# Designing a minibinder against a mycobacterial DUF222 protein

The target is a DUF222 domain-containing protein from Mycobacterium.

Target sequence: MDGPAAGTDRREAEHFLLLLAQICKRTNLQIVSYQRAVDAAVAAGRHQQACELRELMGMTRQDREILADLIDRLQVSADVSVAEERDPAGCHEGSRVRLRP

Starting binder: SIKFISDEEFQKIKDSESLEELLEKADNGEIVLTASQQEQMADGLVEMIRKDPRKARELLDKIAQSGKFEVGQRVIIKALQQ

This is the structural model for those sequences.
């Protein structure tokens, strides 16, 4: 809110994007960790724990999808802002990360 | 081993401690929250955002900077969808 200049809004949007990307990357690690915990719980015969862990893993997968969609939408917005502000060489972020790999 | 807490224990902690302390305990591995408990925390965080957006933003930043806030990530995402 402070600094209504476009640069301030863009900087906050970039910070938010970095925050979301960091969280999104963490969800991938969480899914791996939950899968390992499910496997360990099953091997130990702790099927109630495995069930709850599978629920958490499913939620984390949903989180990842939501985050990826939000990041995509915000990346498009940020690319438009960067292009309007300066040049198409918006390689500041390295790969321009609007790709769909 | 996995240390899920009961809904009774979760509610006691939630009533007696701040959301920040609850998230710290989950991050430290002192407790593990079920999916239902995480949803309840997300509801609480959404209300905190409505009452004090600056404080909620500070909490979200702490959660995002932590490498261990698995539970807090669900709470953040749910609040952001509001």
């Amino acid at each position: 809110m402070d600094g209504p200049a476009a640069g301030t809004d863009r900087r906050e949007a970039e910070h938010f994007l970095l925050l979301l990307a960091q969280i999104c990357k963490r969800t991938n690690l969480q899914i791996v960790s939950y899968q390992r915990a499910v496997d360990a719980a099953v091997a130990a015969g702790r099927h109630q724990q495995a069930c709850e862990l599978r629920e958490l893993m499913g939620m984390t997968r949903q989180d990842r999808e939501i985050l990826a969609d939000l990041i995509d939408r915000l990346q498009v917005s940020a690319d438009v802002s960067v292009a309007e502000e300066r040049d198409p060489a918006g390689c500041h972020e390295g790969s321009r990360v609007r790709l769909r790999p | 081993s996995i240390k899920f807490i009961s809904d009774e224990e979760f509610q006691k902690i939630k009533d007696s401690e701040s959301l920040e302390e609850l998230l710290e305990k989950a991050d430290n591995g002192e407790i593990v929250l079920t999916a239902s408990q995480q949803e309840q925390m997300a509801d609480g965080l959404v209300e905190m955002i409505r009452k004090d957006p600056r404080k909620a933003r500070e909490l979200l930043d702490k959660i995002a900077q932590s490498g261990k806030f698995e539970v807090g990530q669900r709470v953040i995402i749910k609040a952001l969808q509001q």

Every structure and binding effect described here is a computer prediction, not a measurement.

## The binder's helices

Binder Ala35, in helix 3, has no assignable contacts because the starting design cannot be placed reliably on the target. What is the binding consequence of A35M?

Prediction: Reduced binding. The mutant also lacks a reliable placement, so contacts cannot explain the loss. The starting sequence remains the working design.

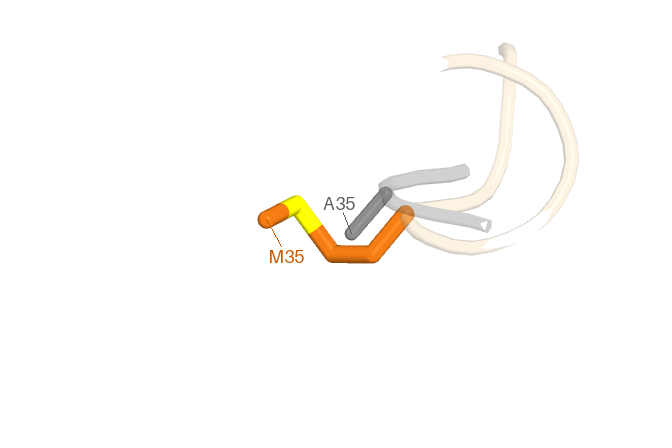
A35M, with the old binder laid onto the new pose and no target residue near enough to draw; close-ups show old side chains gray, new ones orange and target residues blue. These views use one predicted model apiece and draw its polar contacts as dashes; the text follows the consensus of the predictions, so the two can differ.

Binder Ala79, in helix 5, likewise has no assignable partners. Does the A79V mutant bind less or more avidly than the working design?

Prediction: More avidly, and A79V is carried forward. The binder now takes up a defined position, although Val79 makes no lasting target contact. The benefit may be indirect, perhaps through packing within the binder.

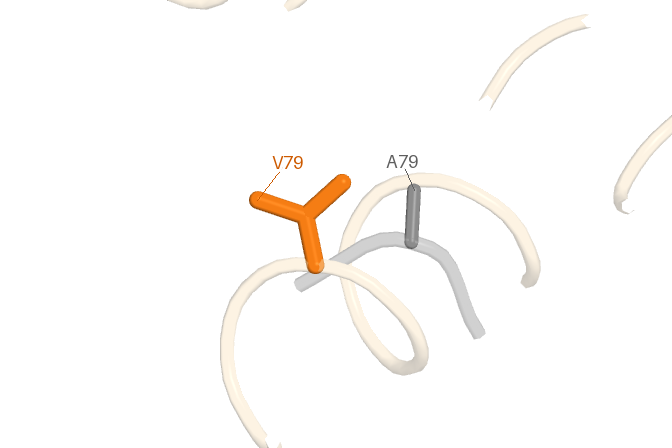
A79V, with no target residue near enough to draw.

The backbone of binder Ala64, in helix 4, hydrogen-bonds to target Arg26, while Gln73, in helix 5, hydrogen-bonds to target Gln30 and Asp63. Could A64Y with Q73E cost the binder some of its grip?

Prediction: Yes, the modelled grip loosens, and the placement becomes uncertain. Tyrosine may crowd the interface, or glutamate may repel target Asp63; the two effects cannot be separated.

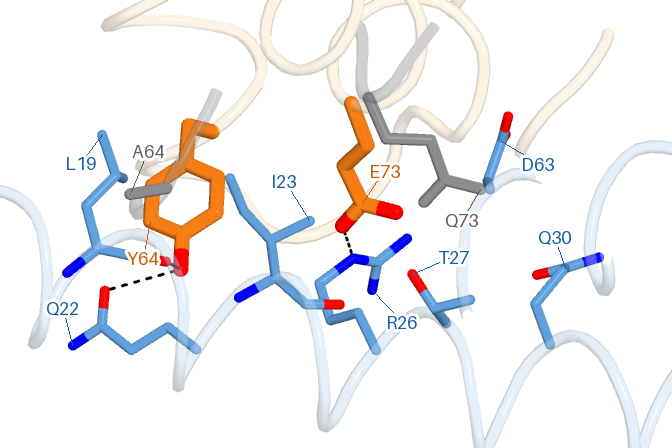
A64Y and Q73E, with target residues including Leu19, Arg26, Gln30 and Asp63.

Binder Leu80, in helix 5, rests against target Leu20 and Leu70. How would you characterise the impact of L80A on the bound state?

Prediction: The bound state is destabilised, with no dependable arrangement. In this working design, trimming leucine to a methyl group probably removes useful hydrophobic contact.

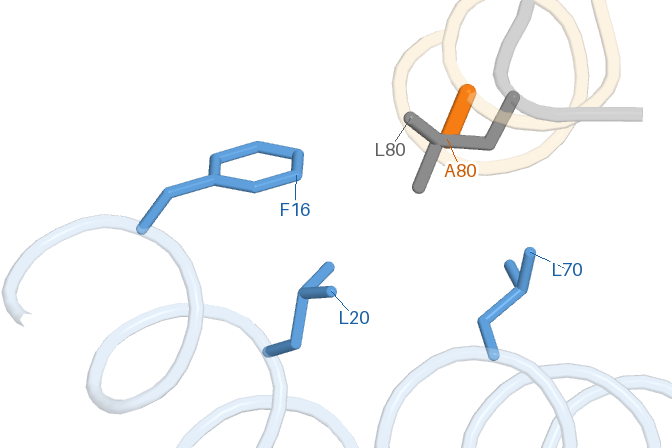
L80A beside target Phe16, Leu20 and Leu70.

Binder Glu39, in helix 3, only grazes target Met59. What does E39W do to binding?

Prediction: Binding is reduced, and the mutant finds no clear position. Tryptophan can pair well with methionine, but its large ring may not fit here.

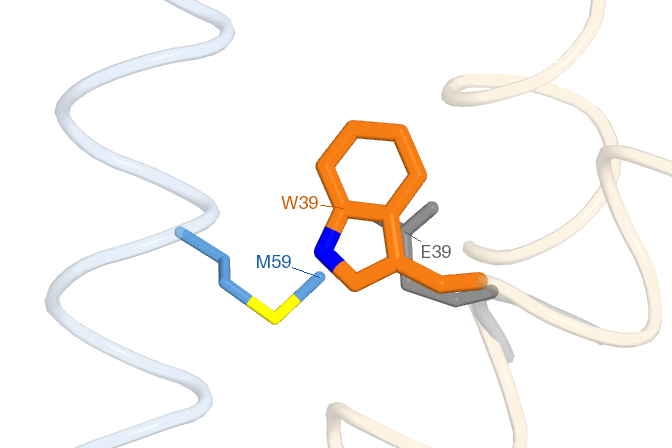
E39W beside target Met59.

## The loops and their neighbouring helices

Binder Ile2, in the N-terminal loop, brushes target Ala37, Gln49 and Leu53, and Leu60, in helix 4, lies against target Phe16. Does the mutant carrying I2K and L60M bind less or more avidly than the working design?

Prediction: Less avidly, with no trustworthy placement. Lysine brings charge to a largely nonpolar patch, and flexible methionine may fit target Phe16 less well. Either could be responsible.

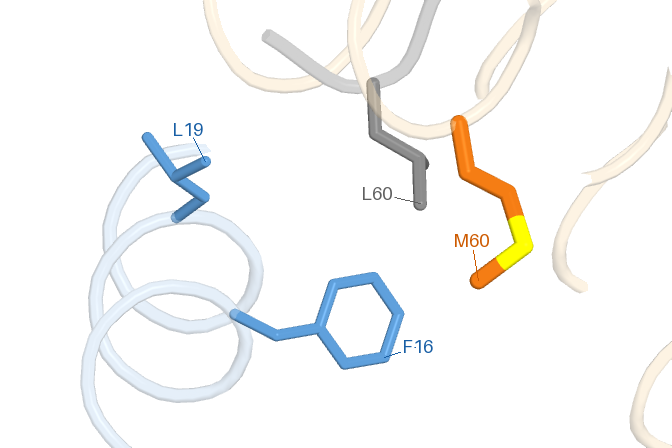
L60M beside target Phe16 and Leu19.

Binder Gln38, in helix 3, lightly touches target Tyr34 and Leu56. Binder Glu70, in a loop, contacts target Gln30 and Tyr34, hydrogen-bonding to the latter. Could Q38E with E70N weaken the binder's grip?

Prediction: Yes, the computed grip loosens greatly, and the binding position is unresolved. The shorter asparagine may fail to reach target Tyr34, though the new charge at binder position 38 could also contribute.

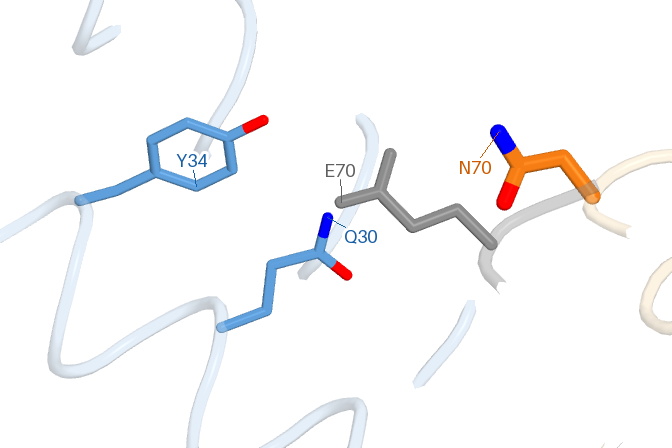
E70N beside target Gln30 and Tyr34.

Binder Arg57, in helix 4, has no regular target partner, whereas Gln73 hydrogen-bonds to target Gln30 and Asp63. How do R57K and Q73R together affect the bound state?

Prediction: Its stability is essentially unaltered, and neither substitution is kept. Lys57 stays unengaged. Arg73 contacts target Ile23, Thr27, Thr60 and Asp63, with a hydrogen bond to Thr60 and a salt bridge to Asp63. Binder Glu70 gains a hydrogen bond to target Gln30, while binder Thr34 loses contact with target Glu52. The cost of burying a long, charged side chain may offset the gains.

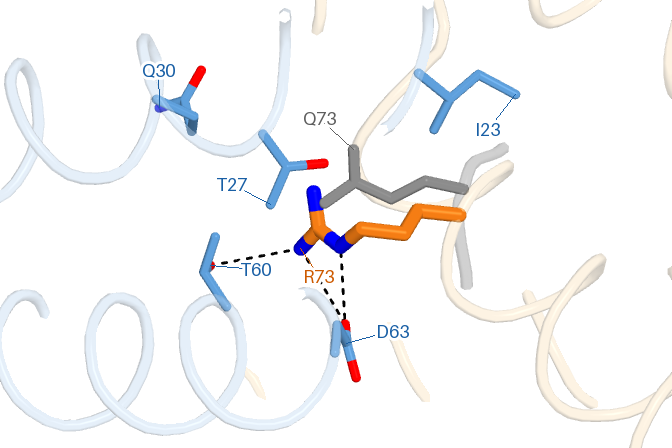
Q73R among target Ile23, Thr27, Gln30, Thr60 and Asp63.

Binder Glu39 skims target Met59, and the binder's loop residue Phe69 has no persistent target contact. What is the binding consequence of E39N with F69K?

Prediction: Enhanced binding, and both join the working design. Asn39 still only skims target Met59, and Lys69 finds no steady partner. Elsewhere, binder Ala35 gains contact with target Leu56, and binder Ser66 forms a backbone hydrogen bond to target Arg26. This suggests a small shift in seating, which either substitution could cause.

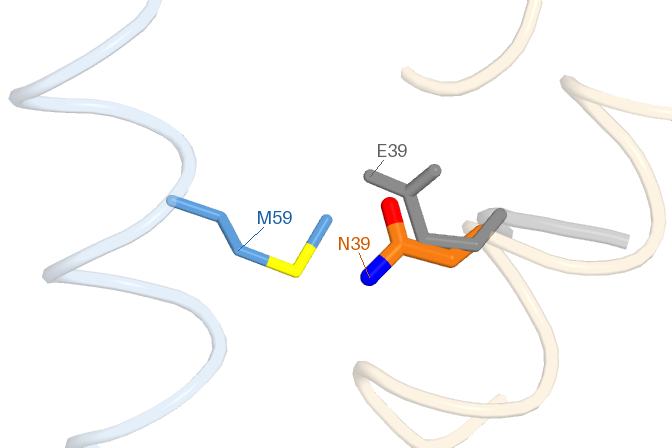
E39N beside target Met59.

## Helix 5 and the flanks of the interface

In binder helix 5, Val79 has no consistent target partner and Gln81 leans on target Ile66. With V79K and Q81A, is binding less or more avid than in the working design?

Prediction: Less avid, and the complex is poorly defined. Alanine may give up the contact with target Ile66, while lysine may undo the indirect benefit of valine.

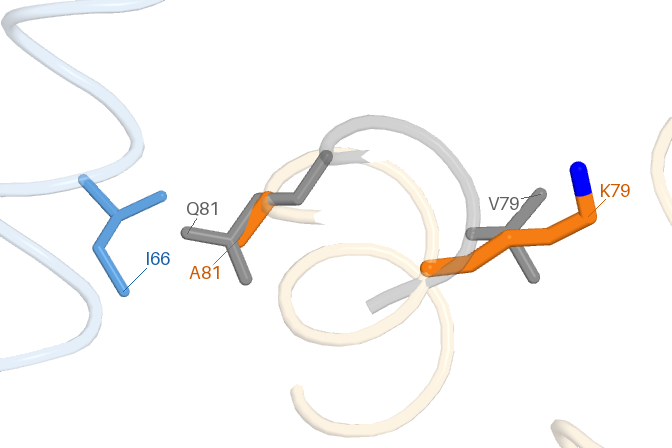
V79K and Q81A, with target Ile66.

Binder Ala64 now sits against target Leu19, and binder Gln73 hydrogen-bonds to target Gln30. Could A64K with Q73M cost the binder some of its hold?

Prediction: Yes, the expected hold is far weaker, with no reliable placement. Lysine puts bulk and charge beside a leucine, and methionine cannot reproduce glutamine's hydrogen bonding. Both are plausible causes.

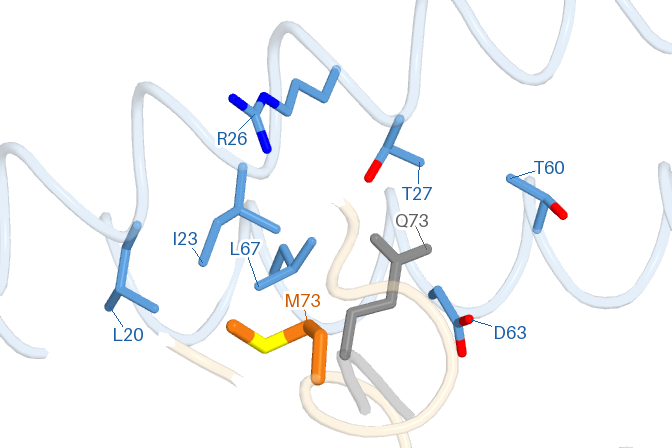
Q73M among target residues including Ile23, Thr27, Thr60 and Asp63.

Binder Ile2 touches target Leu53 and makes a backbone hydrogen bond to target Gln49, while binder Gln81 meets target Ile66. How would you characterise the impact of I2L with Q81W on the bound state?

Prediction: The bound state is destabilised. Leu2 and Trp81 keep the same packing partners, but the hydrogen bond disappears. That loss may matter, although a penalty from tryptophan cannot be excluded.

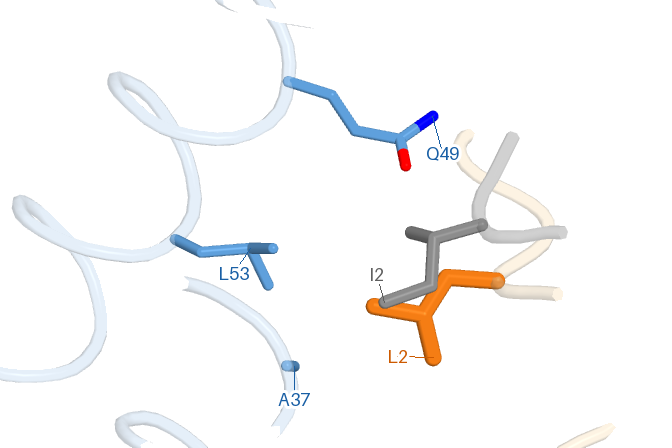
I2L beside target Ala37, Gln49 and Leu53.

Binder Ala35 nestles against target Glu55, Leu56 and Met59, and the binder's loop residue Gly67 just reaches target Arg26 and Gln30. What do A35Q and G67A do to binding?

Prediction: Binding is greatly reduced, and no convincing complex emerges. Position 35 may have room only for a small side chain, consistent with A35M. Replacing glycine could also strain the loop.

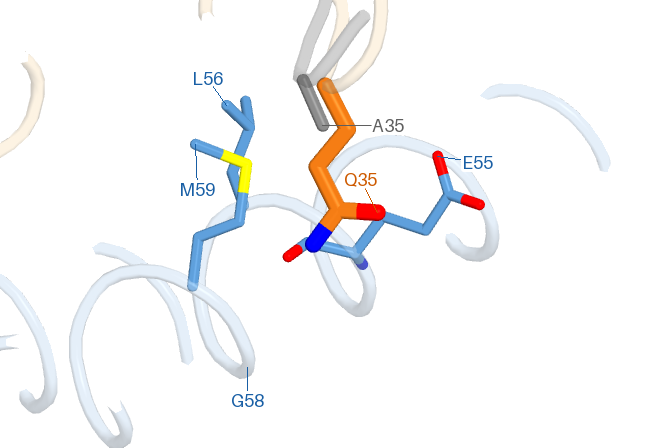
A35Q, with the mutant laid onto the earlier design's pose, beside target Glu55, Leu56, Gly58 and Met59.

Binder Lys68, in that same loop, makes no sustained target contact, while Leu80 now lies against target Phe16 and Leu70. Does the mutant with K68P and L80A bind less or more avidly than the working design?

Prediction: More avidly, and both are retained. Pro68 settles against target Leu19 and Ile23, and its backbone hydrogen-bonds to target Arg26. Ala80 keeps only target Phe16. Binder Ile76 gains contact with target Ile23 as binder Ile63 loses it, and binder Ile63 and Ser66 give up their backbone bonds to Arg26. Because L80A alone was unfavourable earlier, proline may drive the gain by stiffening the loop and adding nonpolar contact, but it is not tested separately.

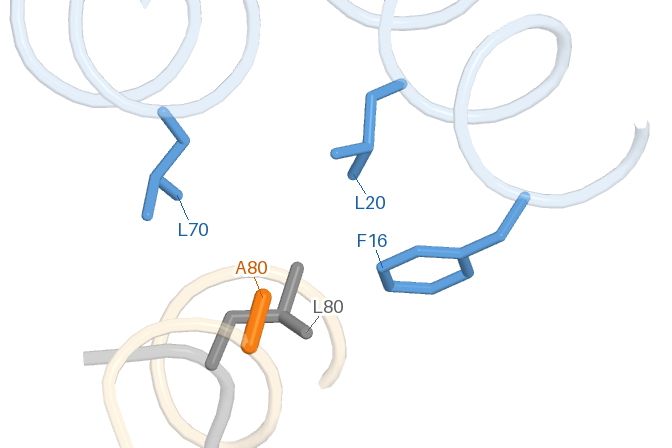
L80A in the double mutant, beside target Phe16, Leu20 and Leu70.

## The helical scaffold and the N-terminal loop

Binder Ala56, in helix 4, has no stable contact with the target. Could A56G cost the binder some of its grip?

Prediction: No, the modelled grip tightens, and A56G is carried forward. Gly56 has no target partner either, and binder Asn39 loses its contact with target Met59. These contacts do not explain the gain.

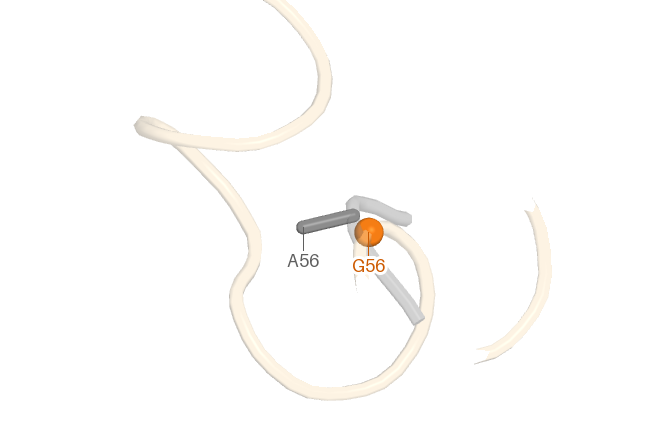
A56G, with no target residue near enough to draw.

Binder Lys3, in the N-terminal loop, has no regular partner. Binder Arg74, in helix 5, lies along target Met59 and forms a salt bridge with target Asp63. How do K3N and R74S affect the bound state?

Prediction: It is strongly destabilised. Neither new residue engages the target steadily, and binder Ala35 loses its backbone hydrogen bond to target Glu52. The likeliest reason is that serine lacks arginine's reach and charge, though this pair alone cannot establish that.

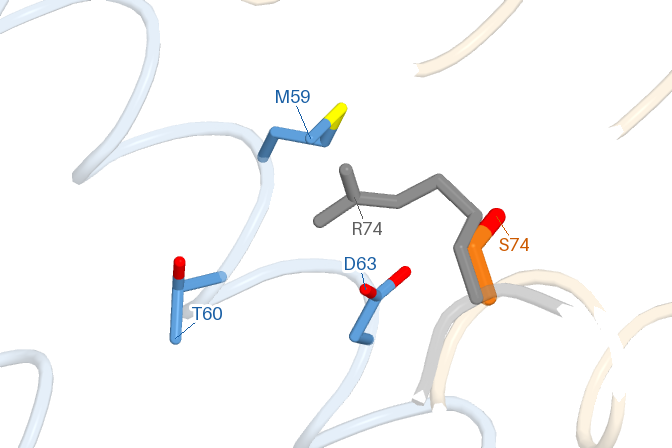
R74S beside target Met59, Thr60 and Asp63.

Binder Lys12, in helix 1, makes no lasting target contact. What is the binding consequence of K12E?

Prediction: Binding is about the same, and the working design stands. Glu12 is also unengaged, although binder Asn39 regains contact with target Met59. The charge reversal is probably too far from the target to matter.

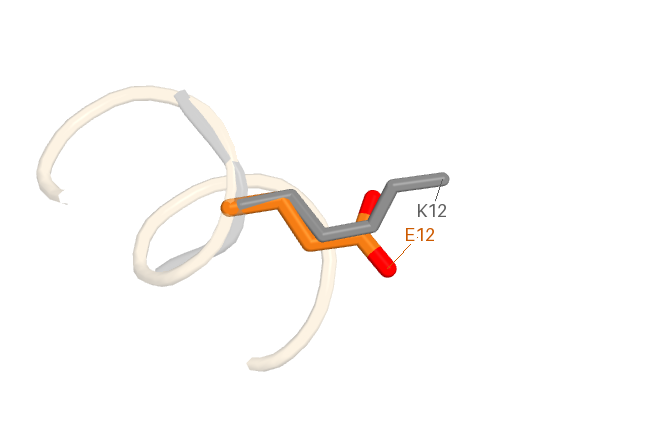
K12E, with no target residue near enough to draw.

Binder Phe4, in the N-terminal loop, covers target Glu52, Leu53 and Leu56. Binder Gln73 now touches target Ile23 and hydrogen-bonds to target Asp63. Do F4R and Q73N make binding less or more avid?

Prediction: Far less avid, with no dependable placement. Arginine is probably a poor replacement for an aromatic ring against leucines, and asparagine may be too short to reach glutamine's partners. Their shares of the loss are unknown.

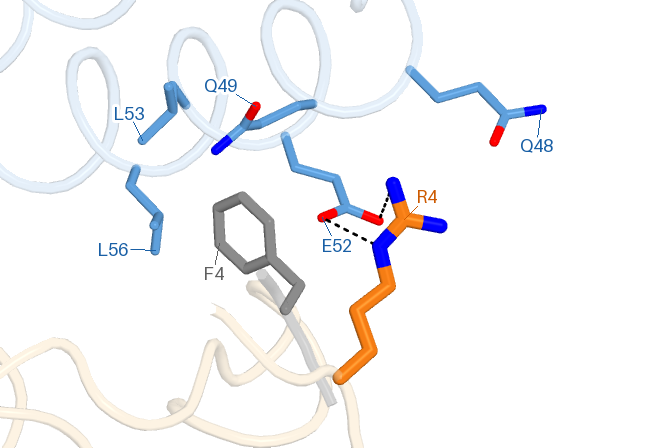
F4R beside target Gln48, Gln49, Glu52, Leu53 and Leu56.

Binder Lys3 still has no steady partner in the working design. Could K3N alone loosen the grip?

Prediction: No, the computed grip stays much as before, and K3N is not adopted. Asn3 merely brushes target Gln49. This points to R74S as the source of the large loss when the two were combined.

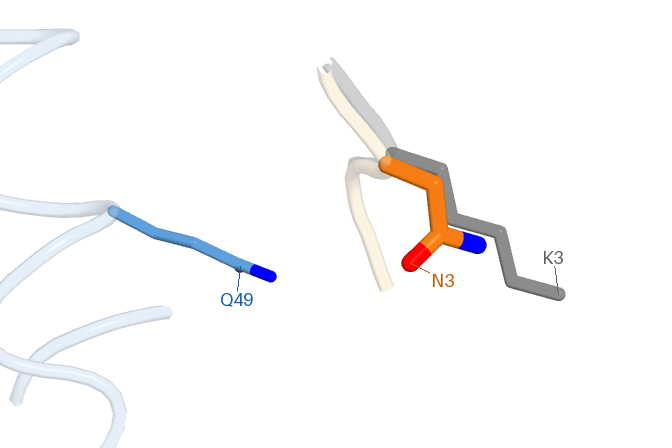
K3N beside target Gln49.

## The whole interface

The best design carries E39N, A56G, K68P, F69K, A79V and L80A. It is predicted to bind far better than the starting design, with a confidently modelled interface.

Final binder: SIKFISDEEFQKIKDSESLEELLEKADNGEIVLTASQQNQMADGLVEMIRKDPRKGRELLDKIAQSGPKEVGQRVIIKVAQQ

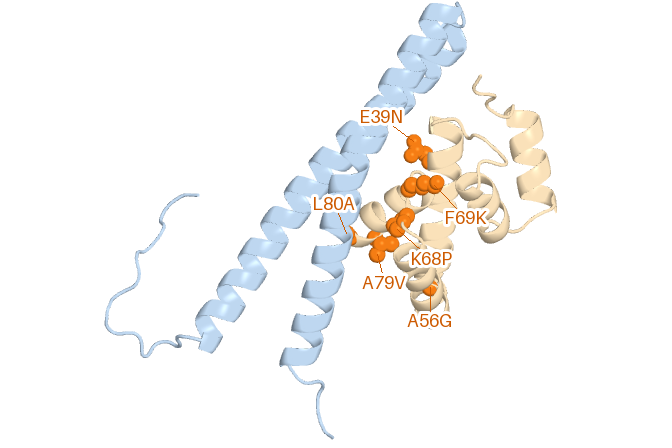
The final complex, with the target pale blue, the binder pale orange and side chains that differ from the start as orange spheres.

The predictions favour a binder that covers two nonpolar patches on the target's helices. Binder Ile2, Phe4 and a small Ala35 cover the patch formed by target Leu53, Leu56 and Met59. Binder Ala64, Pro68, Ile76 and Ala80 cover target Phe16, Leu19 and Ile23, with binder Ile77 and Gln81 extending the contact to target Ile66.

The best-supported polar feature is a long, positive side chain at binder position 74, paired with target Asp63. Position 73 accepts glutamine or arginine, both able to donate hydrogen bonds to that aspartate. Binder Glu70 bonds to target Tyr34, and the backbones of binder Ile2 and Pro68 engage target Gln49 and Arg26, respectively. Binder Val79 and Gly56 are favoured despite having no steady target contact.

The predictions discourage serine at binder position 74, larger side chains at 35, tryptophan at 39, and alanine at 80 as a lone change. On the weaker evidence of paired substitutions, they also argue against positive charge at 2 or 4, bulk at 64, shorter side chains at 70 or 81, and glutamate, methionine or asparagine at 73.